Engineer: The target is a bacterial glutaredoxin, and the site mixes nonpolar side chains with threonines and acidic residues across a helix and nearby strands and loops. How does a nanobody cover the greasy parts without burying polar groups unpaired?

The target sequence is: MSDTLELYYMPTCPFCRRVLNYMEVHNIDIPRHDITSEPTARTTLEEQGGKMQVPCLFINGKPLFESDDIITFLETAFHVNDEGDQSIQDVVQTEAGD

The starting nanobody is: ELQLVESGGGLVQAGGSLTVSCAASGFTDGVKFAGWSRQAPGKERELVAGIFANGFELYADTVKGRFTISRDNAKNTLYLQMNSLKPEDTAMYYCARKVLVDEIRGIKRWYWGQGTQVTVSG

Folding the sequences together gives this model.
């Protein structure tokens, strides 16, 4: 396994909480960096992400922004989308909405 | 119902190239993500490459620089160009799409193809 995943977030951001909650519900354990409390996280996000926007998931060093896209990546990378009928889960997920 | 059909798999020598395709039949508005995953015998399926609606491309570290994802929206077809193939690239390659199927209710669904076998001999 050579893929490296790191989430940059802020606890007060609703879109960040949506990603974190998704990770908790599906037992996804990705290193995460709080840009409001971790001394270097803000600098790393700005320099490597190219903008001060959260949530941001670094995938092998490449920044993916937008909570909906991050969740889409997590679904396929952690095989959540392998289950037969996904429509009910998708409805619950999207009702929380961006 | 949207159906995805992969094609273009086969046997290729190490160092060679191969293009696999994924044709979509049926109505395909609302595609949020399209991608390729692979599964070798005895291994977990892994995401290989993906492209989001806004054009953001991602690649697994193991294929970066060798594989290129692309799409032709007029043909509803997703491609994976595989160069500098190695025996460890041998796998069943599956395409998948995440589609917004009901804009009013916000319903999104995943669709998968049946897979196409790629075998790289050494």
């Amino acid at each position: 396994m050579s893929d490296t995943l790191e989430l940059y977030y802020m606890p007060t951001c609703p879109f960040c909480r949506r990603v974190l909650n998704y990770m908790e519900v599906h037992n996804i354990d990705i290193p995460r960096h709080d840009i409001t409390s971790e001394p270097t996280a803000r600098t790393t996000l700005e320099e490597q992400g190219g903008k001060m926007q959260v949530p941001c998931l670094f995938i092998n060093g490449k920044p993916l922004f937008e909570s909906d896209d991050i969740i889409t990546f997590l679904e396929t990378a952690f095989h959540v989308n392998d289950e037969g009928d996904q429509s009910i889960q998708d409805v619950v997920q999207t009702e929380a909405g961006d | 119902e949207l159906q995805l059909v992969e094609s273009g798999g086969g046997l290729v020598q190490a160092g060679g190239s191969l293009t696999v395709s994924c044709a979509a039949s049926g109505f395909t508005d609302g595609v949020k993500f399209a991608g390729w995953s692979r599964q070798a015998p005895g291994k977990e399926r892994e995401l290989v490459a993906g492209i989001f609606a806004n054009g953001f491309e991602l690649y697994a570290d193991t294929v970066k620089g060798r594989f290129t994802i692309s799409r032709d929206n007029a043909k509803n077809t997703l491609y994976l160009q595989m160069n500098s193939l190695k025996p460890e690239d041998t796998a069943m390659y599956y395409c998948a799409r995440k589609v917004l199927v009901d804009e009013i209710r916000g319903i999104k669904r995943w669709y998968w193809g049946q897979g196409t076998q790629v075998t790289v001999s050494g």

Analyst: The structures and outcomes here are all computed, from predicted complexes judged at their interface, and none is measured. Numbering runs sequentially along each chain, not by an antibody scheme. At the start, the binder's CDR2 meets target K62 to L64 and reaches the helix at D69, T72 and F73. CDR1 and CDR3 also lie against that helix, while the framework reaches the target's loops around D3 and H79.

Engineer: Take F to K at position 56, K to H at position 108 and W to H at position 110 together. How does that mutant fare?

Analyst: It ranks far lower than the start, which remains the current lead. Binder F56 originally rests on target K62, P63 and L64, binder K108 pairs with target D68, and binder W110 covers target T72, E75, T76 and N81. The mutant has no reliable placement, and no single mutation can be blamed.

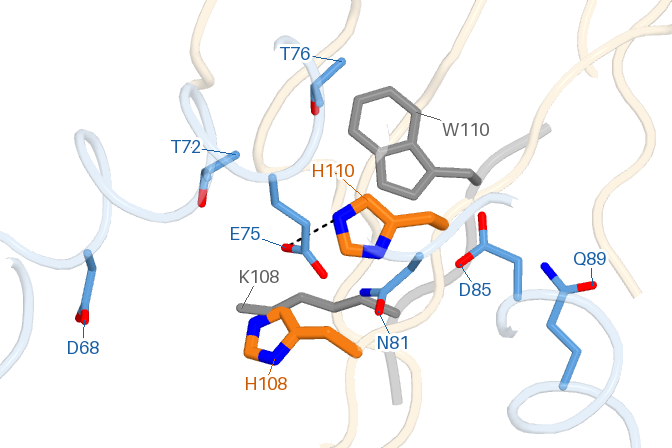
W to H at position 110 and K to H at position 108, with old side chains gray, new ones orange and target residues, including D68, E75 and T76, blue. Dashes in these pictures mark polar contacts in a single prediction; the text counts only contacts that most of the models share.

Engineer: What about K to D at position 108 alone?

Analyst: Predicted affinity is higher, and this becomes the current lead. The lysine's salt bridge to target D68 disappears, the aspartate finds no lasting partner, and the binder shifts. The contacts do not explain the gain, but that salt bridge appears dispensable.

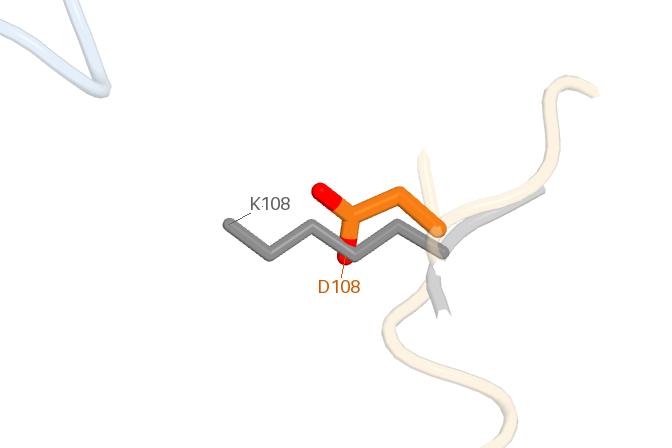
K to D at position 108, with the old binder overlaid on the new pose and no target residue near enough to draw.

Engineer: And F to S at position 52?

Analyst: That is predicted to be severely damaging. The phenylalanine lies against target L64, D69 and T72, and with serine no dependable complex emerges. A small polar side chain probably leaves too much of that surface uncovered.

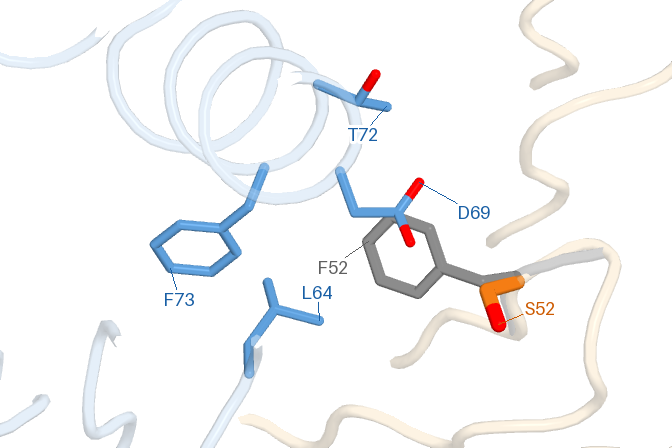
F to S at position 52, overlaid on the earlier pose beside target L64, D69, T72 and F73.

Engineer: How does W to Y at position 110 compare?

Analyst: It ranks far below the current lead. Tyrosine still touches target E75, T76 and N81, but loses T72 and trades the hydrogen bond to E75 for bonds to T76 and Q86. The binder also moves, bringing its D61 near target D3. Both the lost contacts and those neighboring negative charges may contribute.

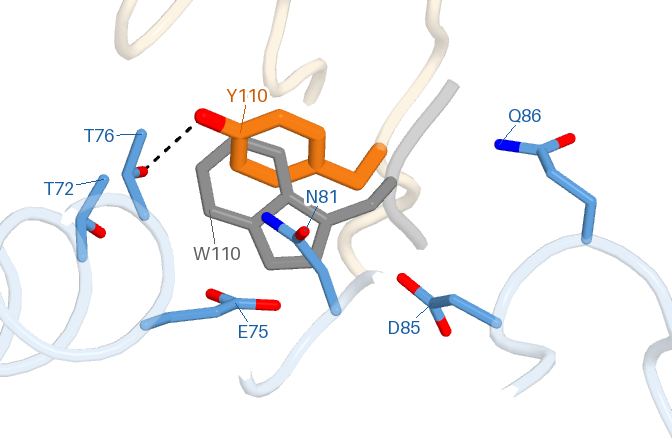
W to Y at position 110, with target T72, E75, T76, N81 and Q86.

Engineer: What does F to Y at position 52 do?

Analyst: It is predicted to be tolerated, ranking about level, so the current lead stays. Despite a shift in pose, the ring keeps target L64, D69 and T72 and adds a hydrogen bond to the D69 backbone. Set beside serine, this suggests that the ring matters more than a hydroxyl.

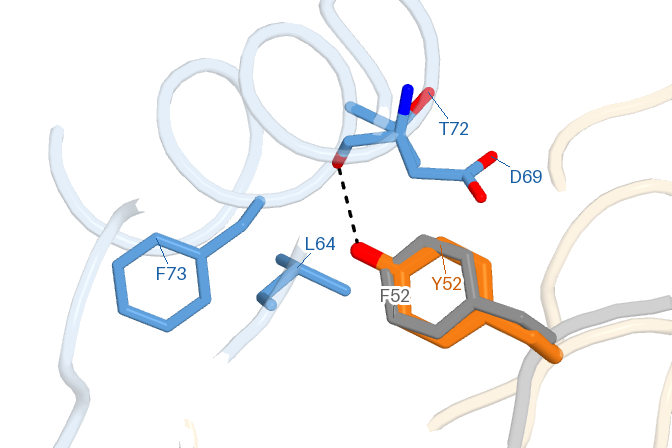
F to Y at position 52, with target L64, D69, T72 and F73.

Engineer: And Y to F at position 111?

Analyst: Predicted affinity is essentially unchanged, and the mutation is not kept. Neither ring holds a steady contact with the target. Binder W112 gains a hydrogen bond to the backbone of target N81, without evident benefit.

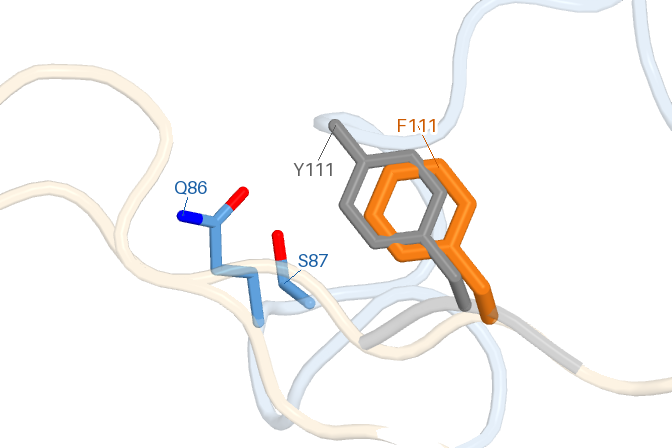
Y to F at position 111, with target Q86 and S87.

Engineer: Suppose we combine F to L at position 56, K to R at position 98 and R to L at position 109.

Analyst: Predicted affinity is much lower. In the current lead, binder F56 covers the target strand, binder K98 engages target T72 and E75, and binder R109 only grazes target Q86. The mutant cannot be placed with confidence, and the three effects cannot be separated here.

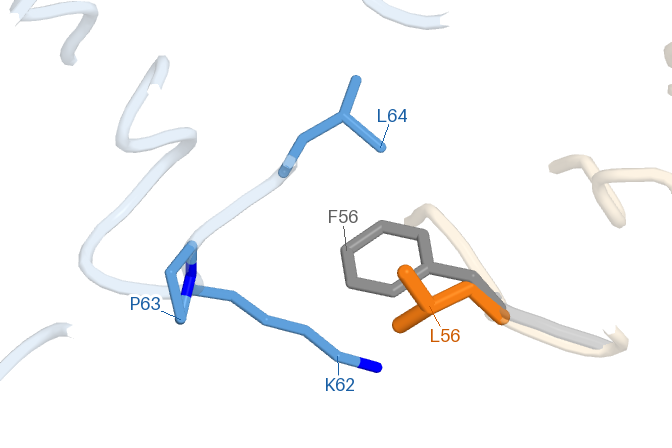
F to L at position 56, overlaid on the earlier pose beside target K62, P63 and L64.

Engineer: What about R to H at position 109 by itself?

Analyst: It ranks about the same, leaving the current lead in place. The glancing contact with target Q86 goes, as does the packing of binder W112 against target N81. Neither seems to carry much weight.

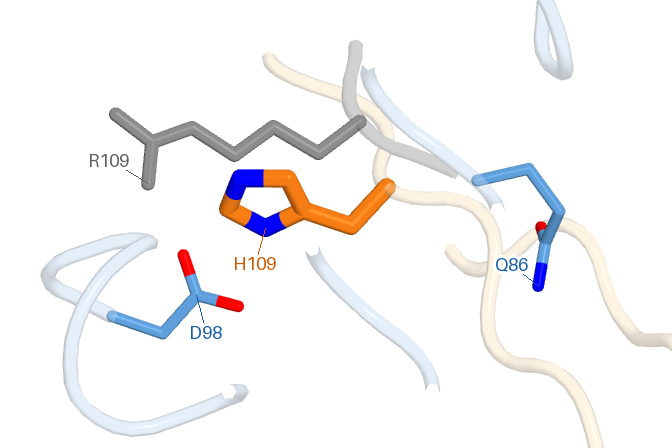
R to H at position 109, with target Q86 and D98.

Engineer: How does K to L at position 98 fare?

Analyst: It is predicted to be highly damaging. Lysine lies against target T72, hydrogen bonds to it and forms a salt bridge with target E75. Leucine offers only hydrocarbon, which may be why the mutant finds no convincing pose.

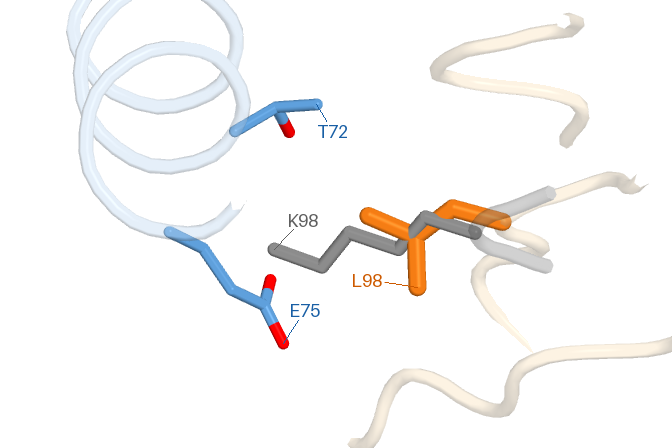
K to L at position 98, with target T72 and E75.

Engineer: And K to R at position 98?

Analyst: This also ranks far lower, again without a trustworthy pose. Arginine keeps the positive charge, so charge alone seems insufficient. Its broad, flat end may not fit where lysine's compact amine meets target T72 and E75.

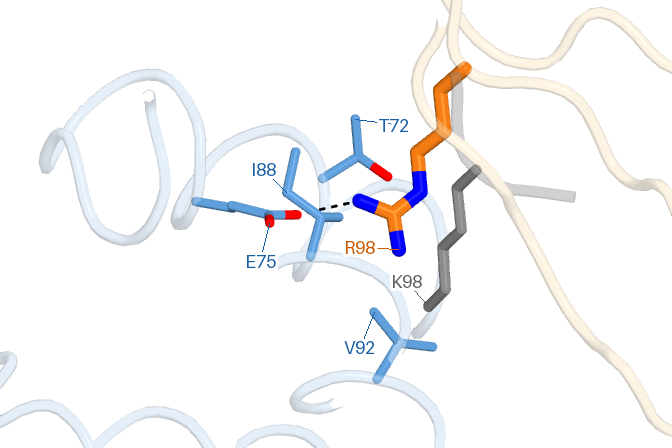
K to R at position 98, with target T72, E75, I88 and V92.

Engineer: What happens with F to Y at position 56, K to H at position 98 and Y to H at position 111?

Analyst: Predicted affinity is far lower, and the binding geometry is uncertain. Losing the lysine that holds target T72 and E75 is a plausible cause, given the single mutants. The changes at binder 56, on the target strand, and binder 111, previously without a stable contact, cannot be judged separately.

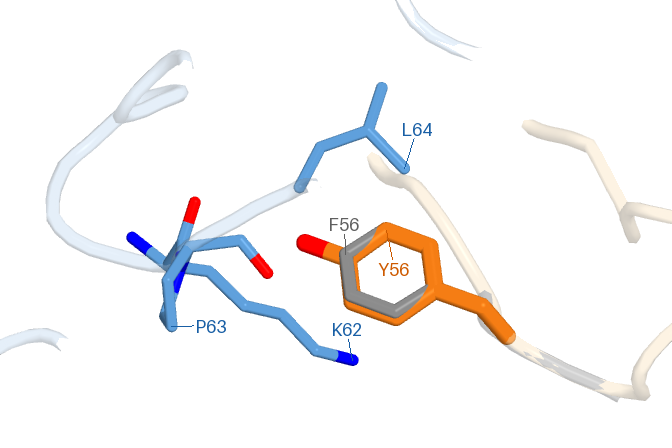
F to Y at position 56, overlaid on the earlier pose beside target K62, P63 and L64.

Engineer: What about L to Y at position 58?

Analyst: That is predicted to be advantageous, and it joins D108 in the current lead. Leucine touches only target F73, whereas tyrosine also reaches target I59 and D3 and hydrogen bonds to D3. As the pose adjusts, binder F52 gains target F73 and binder F56 gains target I59, though contacts with target N60 are lost. The longer ring seems to extend the nonpolar cluster while giving its hydroxyl a partner.

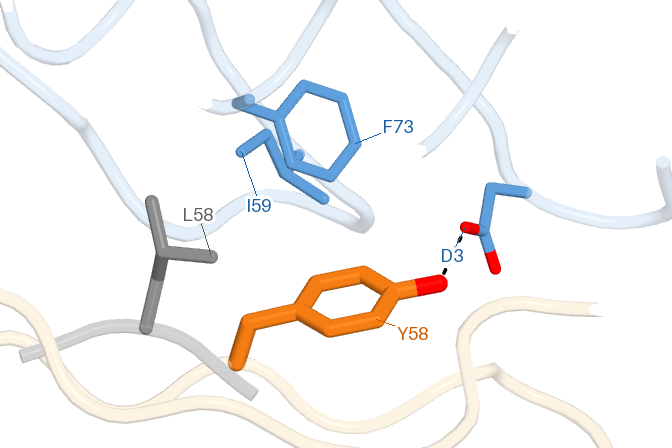
L to Y at position 58, with target D3, I59 and F73.

Engineer: Now take F to L at position 33, F to A at position 52 and E to A at position 57.

Analyst: The mutant ranks far lower and has no reliable pose. It removes the rings covering target L64, D69, T72, F73 and T76, and replaces a residue with a backbone hydrogen bond to target K62. Lost ring packing would fit the serine result at binder 52, but no mutation is isolated.

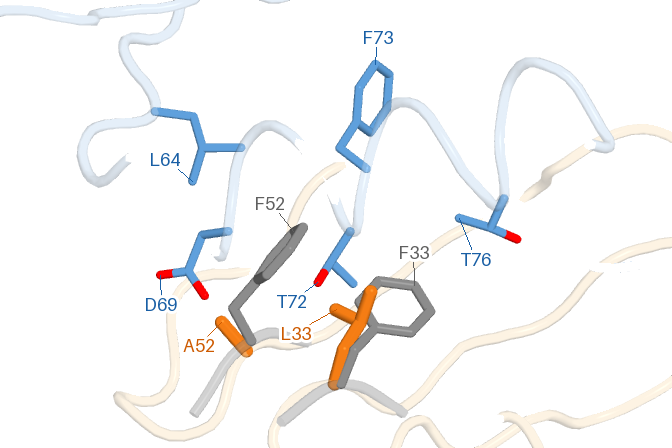
F to A at position 52 and F to L at position 33, overlaid on the earlier pose beside target L64, D69, T72, F73 and T76.

Engineer: How does W to Y at position 110 behave in the current lead?

Analyst: Once more it is predicted to be strongly damaging. Tyrosine hydrogen bonds to target T76 and N81 but gives up T72 and the bond to E75. In the shifted complex, binder N54 gains a bond to target D69, while contacts with target A77, L64 and D3 drop away. The new bonds apparently do not compensate.

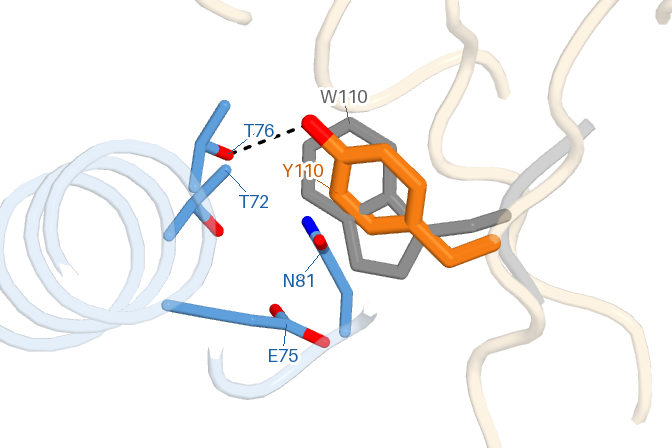
W to Y at position 110, with target T72, E75, T76 and N81.

Engineer: And F to Y at position 52, F to I at position 56 and R to Y at position 109?

Analyst: Together they give much lower predicted affinity. Binder Y52 moves off target L64 and D69 toward T76, binder I56 misses target P63, and binder Y109 only brushes the target's tail. The salt bridge from binder R45 to target D82 and the backbone bond from binder E57 to target K62 also go, despite new contacts elsewhere. The rearrangement as a whole may be the cost.

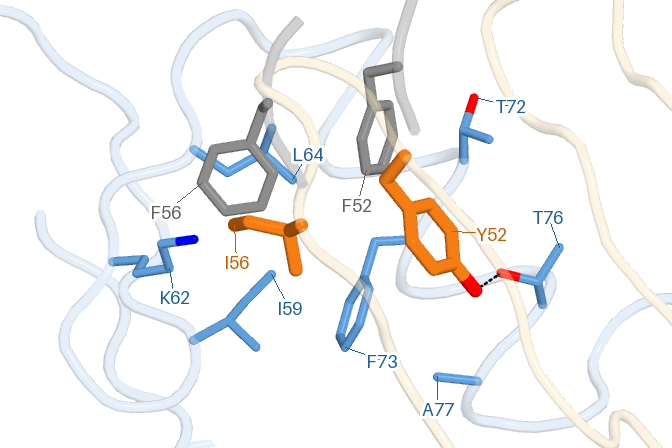
F to Y at position 52 and F to I at position 56, with target I59, K62, L64, T72, F73 and T76.

Engineer: What does N to S at position 54 do?

Analyst: It is predicted to be tolerated, with no clear gain, so the current lead stands. Asparagine scarcely reaches target D69, while serine bonds to it through both backbone and side chain. Lost packing elsewhere, on target L64, T76 and A77, may offset that.

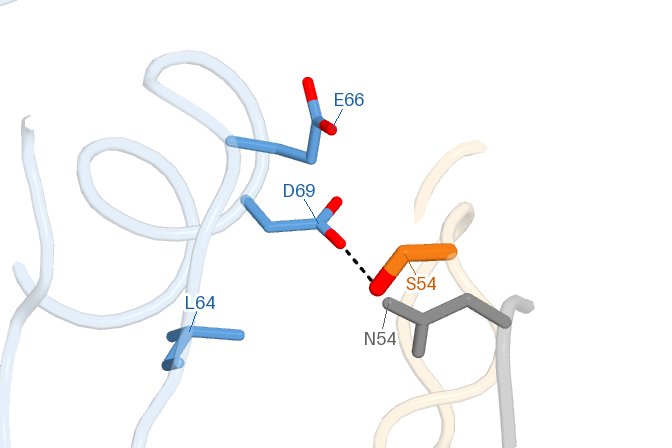
N to S at position 54, with target L64, E66 and D69.

Engineer: What about F to Y at position 33, N to S at position 54 and W to Y at position 110 together?

Analyst: This mutant ranks higher, and all three mutations enter the current lead. Binder Y33 keeps target T72 and T76, and binder S54 and A53 hydrogen bond to target D69 in a shifted pose. Binder Y110 now retains the hydrogen bond to target E75 that it lacks in both single mutants. That may be why tyrosine is accommodated here, although no one mutation can take the credit.

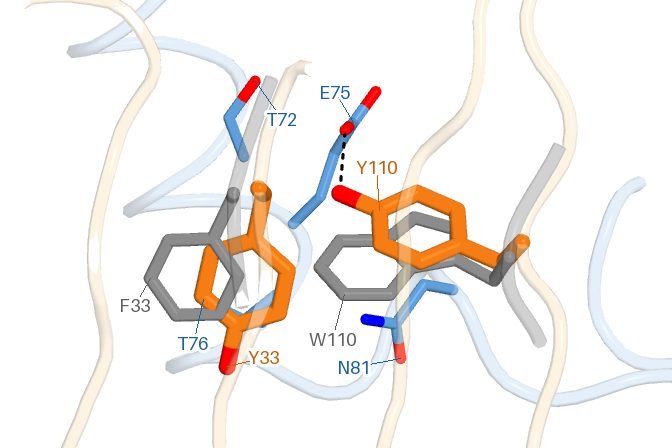
W to Y at position 110 and F to Y at position 33, with target T72, E75, T76 and N81.

Engineer: And K to S at position 98?

Analyst: Predicted affinity is far lower, so lysine stays. Serine hardly reaches target T72 and loses the salt bridge to target E75. That glutamate also loses its bond to binder Y110 and ends up near binder D108, suggesting that the lysine helps organize an otherwise acidic patch.

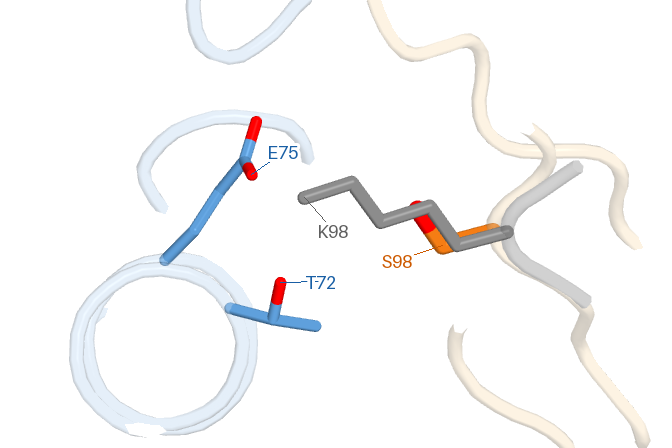
K to S at position 98, with target T72 and E75.

Engineer: Which design is best overall?

Analyst: The one carrying Y33, S54, Y58, D108 and Y110, which ranks far higher than the start and has a confidently predicted interface.

Its sequence is: ELQLVESGGGLVQAGGSLTVSCAASGFTDGVKYAGWSRQAPGKERELVAGIFASGFEYYADTVKGRFTISRDNAKNTLYLQMNSLKPEDTAMYYCARKVLVDEIRGIDRYYWGQGTQVTVSG

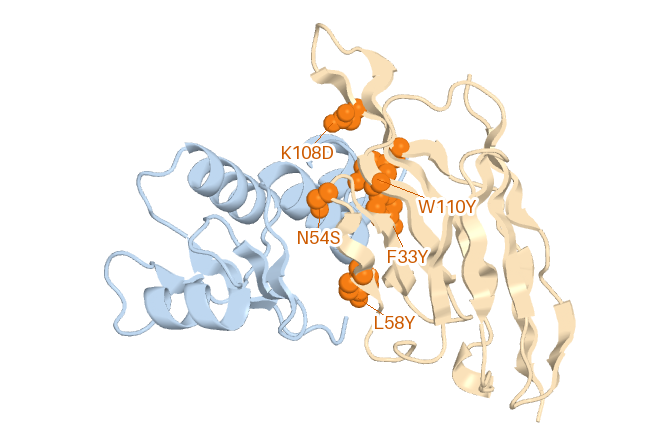
The whole final complex, with the target pale blue, the binder pale orange and side chains that differ from the start as orange spheres.

Engineer: So what does this target want from a binder?

Analyst: The predictions favor aromatic cover with well-placed polar partners. Binder 52 suits phenylalanine, or tyrosine as a lone change, against target D69 and T72. Binder 58 suits tyrosine, spanning target F73, I59 and D3. The best design also has rings at 33 and 56, though neither position is varied alone, and framework contacts from R45 and L47.

At target T72 and E75, the predictions favor lysine at binder 98, along with a ring at binder 110 that hydrogen bonds to E75. That means tryptophan, or tyrosine in the company of Y33 and S54. Aspartate is preferred over lysine at binder 108, while 109 and 111 each tolerate the single change seen there.

They argue against shrinking binder 52, replacing binder K98 even with arginine, and assuming that an extra hydrogen bond is a gain or that a mutation behaves the same alone and in combination.